Designing a minibinder against an Enterococcus DUF3788 domain-containing protein

A site that mixes exposed nonpolar side chains with charged ones poses a chemical problem: a binder must cover the greasy surface without stripping water from polar groups that find no new partner. The target here, a DUF3788 domain-containing protein from Enterococcus, presents such a site to a 94-residue minibinder. All structures and binding effects described are inferred by computation, not observed in experiments.

Target sequence: MDTNWQEKFSIDNQPTLEQMKKFGADTYFERLLDYLSEEYQPKFSIEYSKEKGKFGGWHLKAKRYGGNFGTIYFREGSVRMMVVVSDLFEEELSESIPLMSEQVQKTFNESKPVMGGYWFIVDANSEQAFEDLQYLIALRVRKLRKK

Starting binder: NVELSDDQKAAIKAMVAQFRDPSLPPVEYSPRNLTKDEVKEILKELAKALPDHKHLFDHDEDFLKNYLDDGGKITLQDVNDDVKLVRKYDEERQ

A model of the two together, with the target as the first chain:
């Protein structure tokens, strides 16, 4: 019997981080969580959206440097991460995008920036997708990490 | 808490109308750069007018603040493009 994320964890049944790890056990979720923790030491925030579609239900935000730098959404058998990269980095992005996965190339080549940002929604389903996320997150936080 | 100009209010009405009926012809919007307070207020008004989609107008305030502080520019056309994207997501199926 298929169980989707929103049915398992309603607004009144907030998942714990351990429940998220169990739900994402066959995905890159735990590797992504470990990477974020080791590299950025963020505060994780578990938040709820009433949207019924692809942005709905409980999701995990990674926060540091004065803001959210990535949001992890759960689906049956997968996780996806949204990273908004400033269009002020467009030139640098355009040089790196051809080396990235098809899903990242498609987003950059087929969409315009929205409200100053490229909205990358990446299914963390391969080593290449995971490496793409590392690069995109680094661009997102570059200005926020000024020294 | 900024009061929007008549021009900005008319733009919001046009964006909502086009959201509800995408066959309406394109509207030319003022090219002026919006301030942080104007962007925030316009998004708030769009969320009020399109309450079933308000979460899609809840942009990360810290991102927009940093973007504008770093020399980024946002116009009414950029806001209109956001409304069109929200419409596209509304039409997508899982």
């Amino acid at each position: 019997m298929d169980t989707n994320w929103q049915e398992k964890f309603s607004i009144d049944n907030q998942p714990t981080l351990e429940q998220m790890k169990k739900f994402g056990a066959d995905t890159y979720f735990e590797r992504l969580l470990d990477y974020l923790s080791e590299e950025y030491q963020p505060k994780f925030s578990i938040e709820y959206s009433k949207e019924k579609g692809k942005f709905g239900g409980w999701h995990l935000k990674a926060k540091r440097y004065g803001g959210n730098f990535g949001t992890i959404y759960f689906r049956e058998g997968s996780v996806r991460m949204m990273v908004v990269v400033s269009d002020l980095f467009e030139e640098e992005l355009s040089e790196s995008i051809p080396l990235m996965s098809e899903q990242v190339q498609k987003t950059f080549n087929e969409s315009k920036p929205v409200m100053g940002g490229y909205w990358f929604i990446v299914d963390a389903n391969s080593e290449q997708a995971f490496e793409d996320l590392q690069y995109l997150i680094a661009l997102r936080v570059r200005k926020l990490r000024k020294k | 808490n900024v009061e929007l100009s008549d021009d900005q209010k008319a733009a919001i009405k046009a964006m909502v109308a086009q959201f509800r009926d995408p066959s309406l012809p394109p509207v030319e919007y003022s090219p002026r750069n919006l301030t942080k307070d104007e962007v925030k207020e316009i998004l708030k008004e769009l969320a009020k007018a399109l309450p079933d989609h308000k979460h899609l107008f809840d942009h990360d305030e810290d991102f927009l603040k940093n973007y504008l502080d770093d020399g980024g520019k946002i116009t009414l056309q950029d806001v209109n493009d956001d409304v069109k994207l929200v419409r596209k997501y509304d039409e997508e199926r899982q």

The binder meets the target mainly through helices 3 and 4, which gather around the target loop bearing V114 and M115 and reach toward target F55 and R140. Each mutation is made in the reference, the best design so far, and judged against it.

1. Predicted binding affinity following D82F turns out higher. In helix 4, the aspartate holds a charge against nonpolar target V114 and M115. Phenylalanine keeps both neighbours and also reaches target W119, while binder H59 gains contact with target M82. The ring probably suits this patch because it covers more surface and is easier to remove from water. This variant becomes the reference.

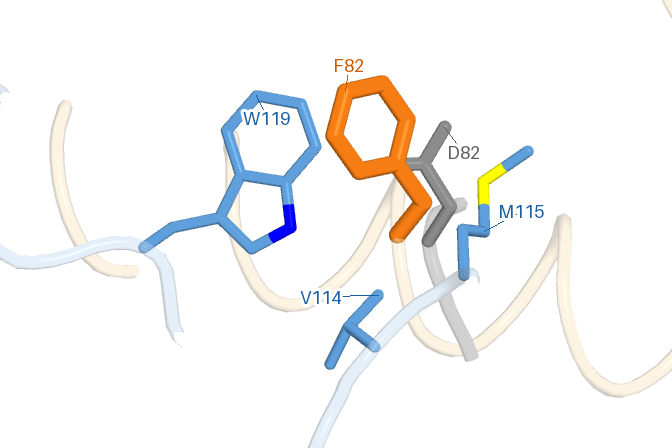
D82F with target V114, M115 and W119, showing the old side chain in gray, the new in orange and target residues in blue. Dashes in these pictures mark polar contacts in a single prediction; the text counts only contacts that most of the models share.

2. Following L64T, the binder is predicted to bind the target much more strongly. The helix 3 leucine rests on target M115, which threonine only grazes. Elsewhere, binder D52 gains a backbone hydrogen bond with target E51, while salt bridges from binder D60 to target R140 and binder D70 to target K143 disappear. The smaller residue may let the binder settle differently, though its own contacts do not explain the gain. The reference now carries D82F and L64T.

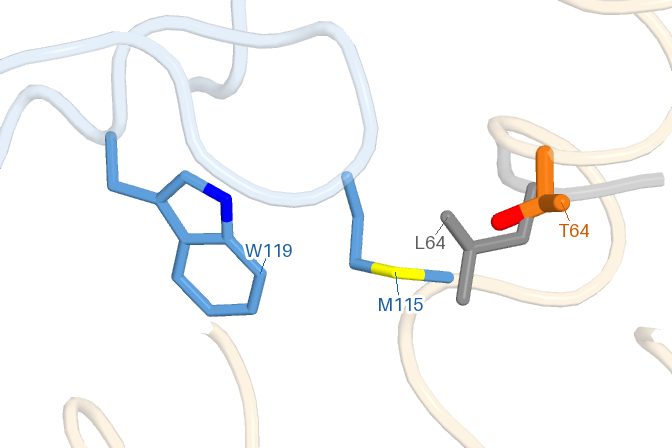
L64T beside target M115 and W119.

3. On this prediction, D81S would make binding far weaker. Both side chains at this helix 4 position merely brush target V114, so there is no clear local cause. Farther away, binder H53 loses its hydrogen bond to target E51, and binder L56 leaves target E51 and F55 for M82. D81 is retained.

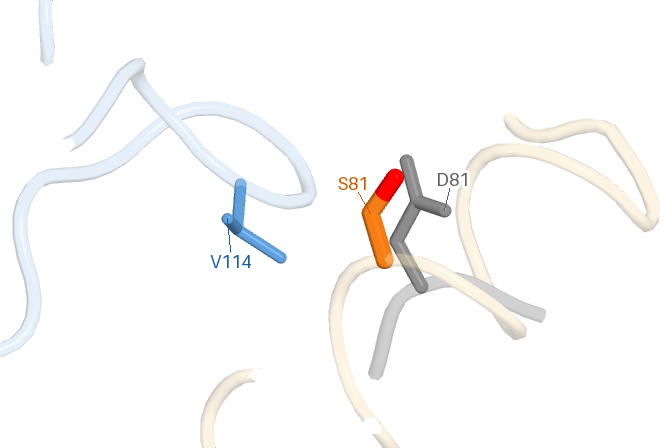
D81S near target V114.

4. Consider Y89V. Relative to the reference, computed affinity is sharply lowered. From helix 4, tyrosine spans target K54, F55, W119 and I121, whereas valine reaches only F55 and I121. A short, branched side chain probably covers this surface less well than a broad ring. The reference keeps Y89.

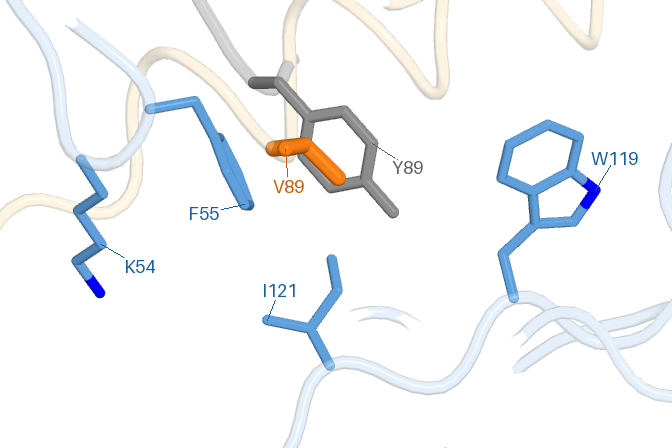
Y89V with target K54, F55, W119 and I121.

5. Modelled affinity following F82Y turns out much lower. Tyrosine touches target V114, M115 and W119 just as phenylalanine does, but brings a hydroxyl with no evident partner on the target. As with the original aspartate, polarity seems costly here. Binder Y67 also loses its hydrogen bond to target D87. F82 stays.

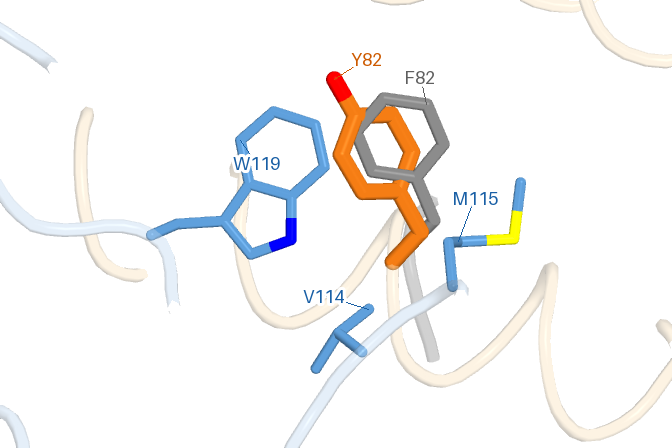
F82Y against target V114, M115 and W119.

6. Following L56F, the binder is expected to bind far more weakly. This helix 3 leucine lies against target E51 and F55; phenylalanine keeps F55 and trades E51 for M82. Hydrogen bonds from binder H53 to target E51 and binder Y67 to target D87 are lost, suggesting that the extra bulk disturbs the wider fit. The mutation is dropped.

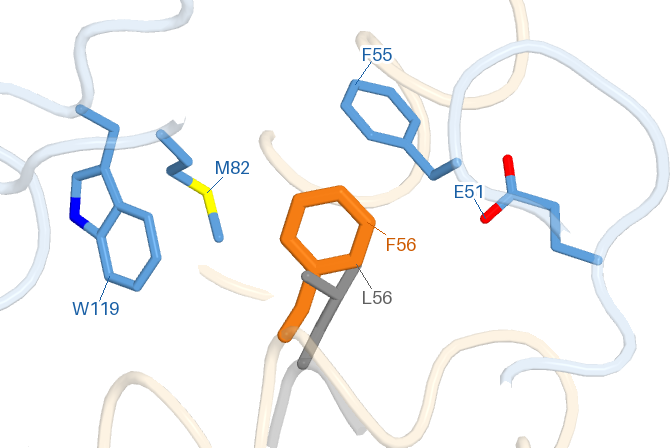
L56F among target E51, F55, M82 and W119.

7. By the same kind of prediction, L56I would make binding much weaker. Isoleucine still meets target F55, but touches W119 in place of E51. The two isomers are similarly hydrophobic, so shape is the likely cause: isoleucine branches next to the backbone and is less suited to a helix. Together with L56F, this points to a close fit for leucine, which remains.

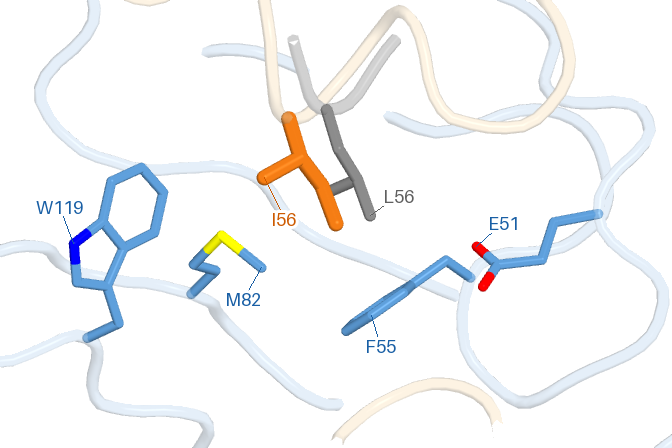
L56I among target E51, F55, M82 and W119.

8. Consider V79W. Against the reference, predicted affinity is greatly lowered. Valine in helix 4 already contacts target M115, and the much larger tryptophan finds no additional partner. Binder L43 loses its own contact with M115, and binder H53 its hydrogen bond to target E51. Crowding around the methionine is a plausible reason. V79 is kept.

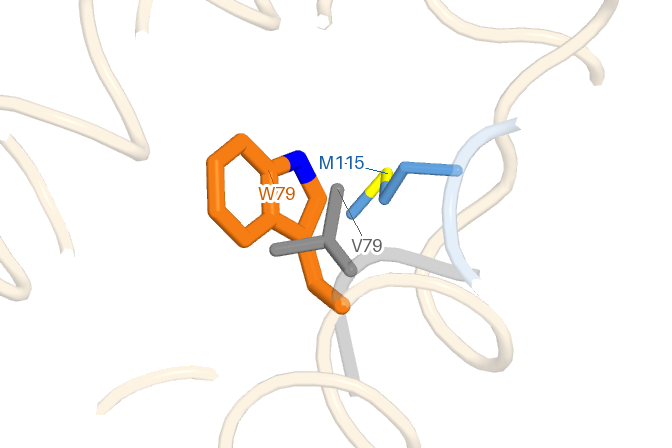
V79W beside target M115.

9. Computed affinity following D60A turns out higher. In the reference, this helix 3 aspartate sits against target W119 without its original salt bridge to target R140. Alanine preserves the tryptophan contact and presumably avoids the cost of partly burying an unpaired charge. Binder H55, L56 and H59 also gain contacts with target F55, M82 and N68, respectively. D60A joins D82F and L64T in the reference.

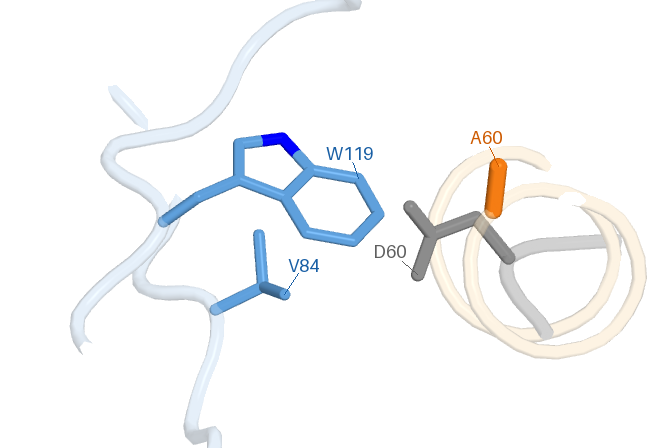
D60A with target V84 and W119.

10. Following Y89F, the binder is predicted to bind about as strongly as before. In the current reference, tyrosine lies on target F55 and I121, and phenylalanine does likewise. Read alongside Y89V, this suggests that the ring matters and the hydroxyl contributes little. The reference is unchanged.

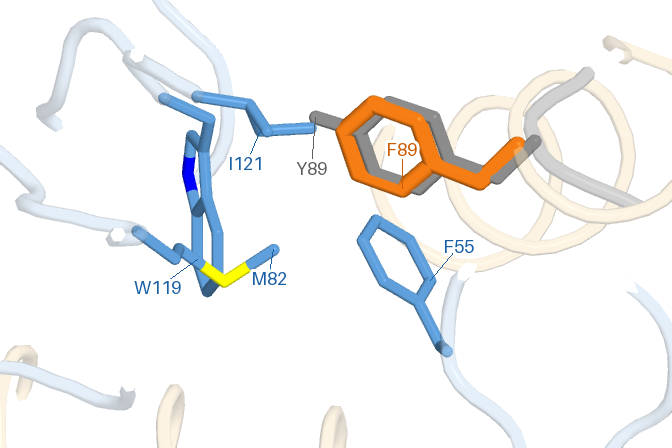
Y89F with target F55, M82, W119 and I121.

11. On this prediction, Y67Q would make little difference to binding. The helix 3 tyrosine hydrogen bonds to target D87 and leans on D87, L88 and G116. Glutamine instead hydrogen bonds to target S86, K143 and the backbone of G116. These polar links may compensate for the lost ring contacts. Y67 is retained.

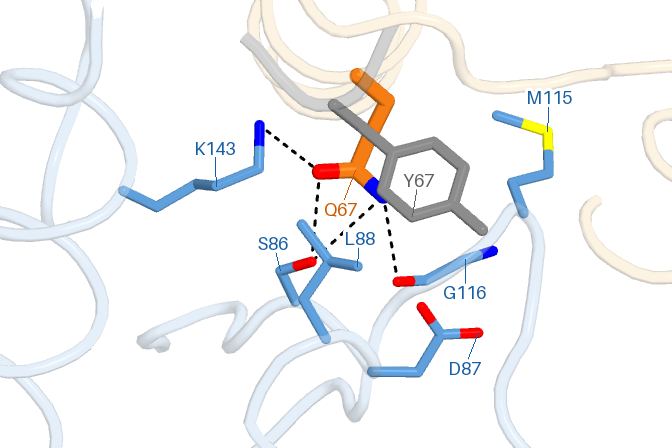
Y67Q near target S86, D87, L88, G116 and K143.

12. Consider D70W. Relative to the reference, modelled affinity is neither appreciably raised nor lowered. The helix 3 aspartate touches target K143 and pairs with target K147. Tryptophan gives up that salt bridge and spreads across target S86, L88, K143 and L144, apparently an even exchange of charge pairing for surface coverage. D70 stays.

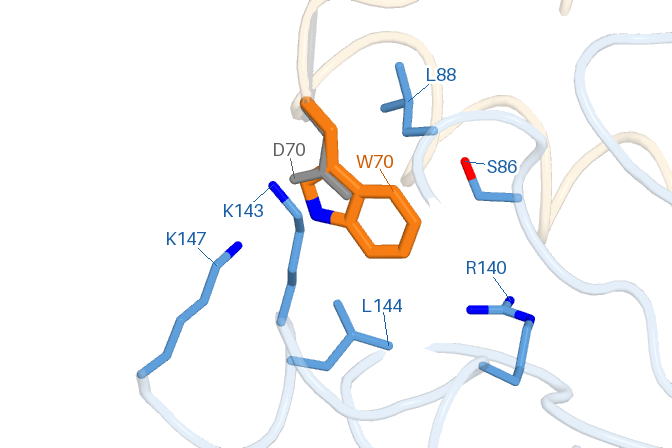
D70W with target S86, L88, K143, L144 and K147.

13. Predicted affinity following H55Y turns out lower. The helix 3 histidine nestles among target S49, F55, H59 and Y73, hydrogen bonding to target E51 and Y73. Tyrosine extends to target K61, T71 and M82 as well, but exchanges the E51 bond for one to T71. That exchange, or the loss of contact between binder L56 and target M82, may outweigh the broader coverage. H55 is kept.

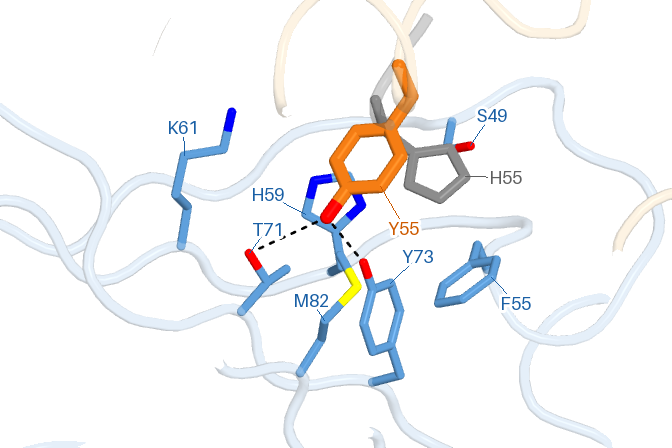
H55Y among target S49, F55, H59, K61, T71, Y73 and M82.

14. Following F63N, the binder is expected to bind more weakly. From helix 3, phenylalanine covers target V84, V85, S86, G116, G117 and R140. Asparagine rests only against V84, although it hydrogen bonds to target R140 and the backbone of target M115. Those bonds probably cannot repay the lost packing, especially over glycines, which let a ring approach the backbone closely. F63 remains.

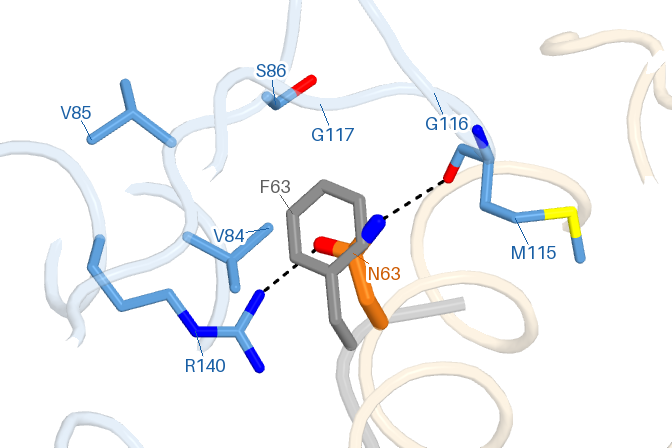
F63N with target V84, V85, S86, M115, G116, G117 and R140.

15. As modelled, A60K would make binding far weaker. Alanine touches only target W119, while lysine adds contact with target M115 and hydrogen bonds to the backbone of target V114 and M115. It gains no salt bridge, however. Since both aspartate and lysine fare worse than alanine, this position appears to disfavor charge of either sign, extra bulk, or both. A60 stays.

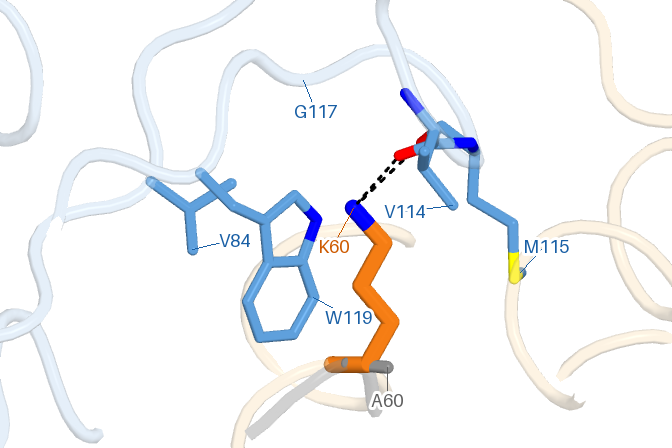
A60K near target V84, V114, M115, G117 and W119.

The best design overall is the reference from trial 9. It carries D60A, L64T and D82F and is predicted to bind far more strongly than the starting binder, with a confidently modelled interface.

Final binder: NVELSDDQKAAIKAMVAQFRDPSLPPVEYSPRNLTKDEVKEILKELAKALPDHKHLFDHAEDFTKNYLDDGGKITLQDVNDFVKLVRKYDEERQ

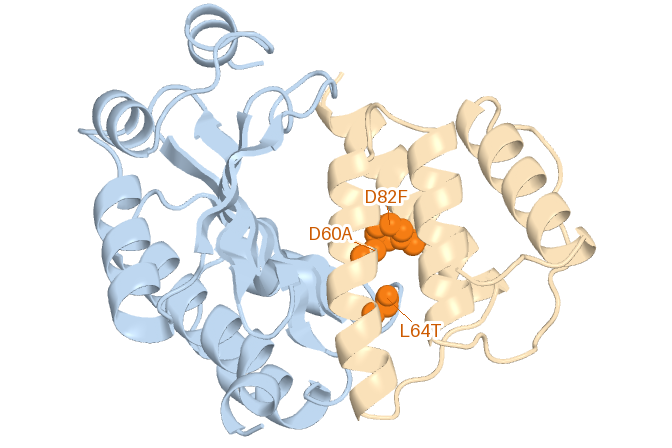
The final complex, with the target in pale blue, the binder in pale orange and the side chains that differ from the start as orange spheres.

The predictions favor a closely fitted, largely nonpolar cover for target V114, M115 and W119. On the binder, that means phenylalanine at 82, alanine at 60, a compact valine at 79 and threonine rather than leucine at 64. They also favor phenylalanine at 63 over target V84 and the neighbouring glycines, an aromatic ring at 89 against target F55 and I121, leucine at 56, and histidine at 55 bonded to target E51 and Y73. Aspartate is preferred to serine at 81, for reasons the contacts leave unclear. Binder positions 67 and 70 are more forgiving, each accepting either an aromatic or a polar side chain among those tried.

The changes to avoid, on these predictions, are charge at 60, polarity at 82, loss of the ring at 63 or 89, altered branching at 56, and added bulk at 55, 56 or 79. Extra contacts alone are a poor guide, since several variants gain hydrogen bonds or salt bridges while their predicted affinity falls.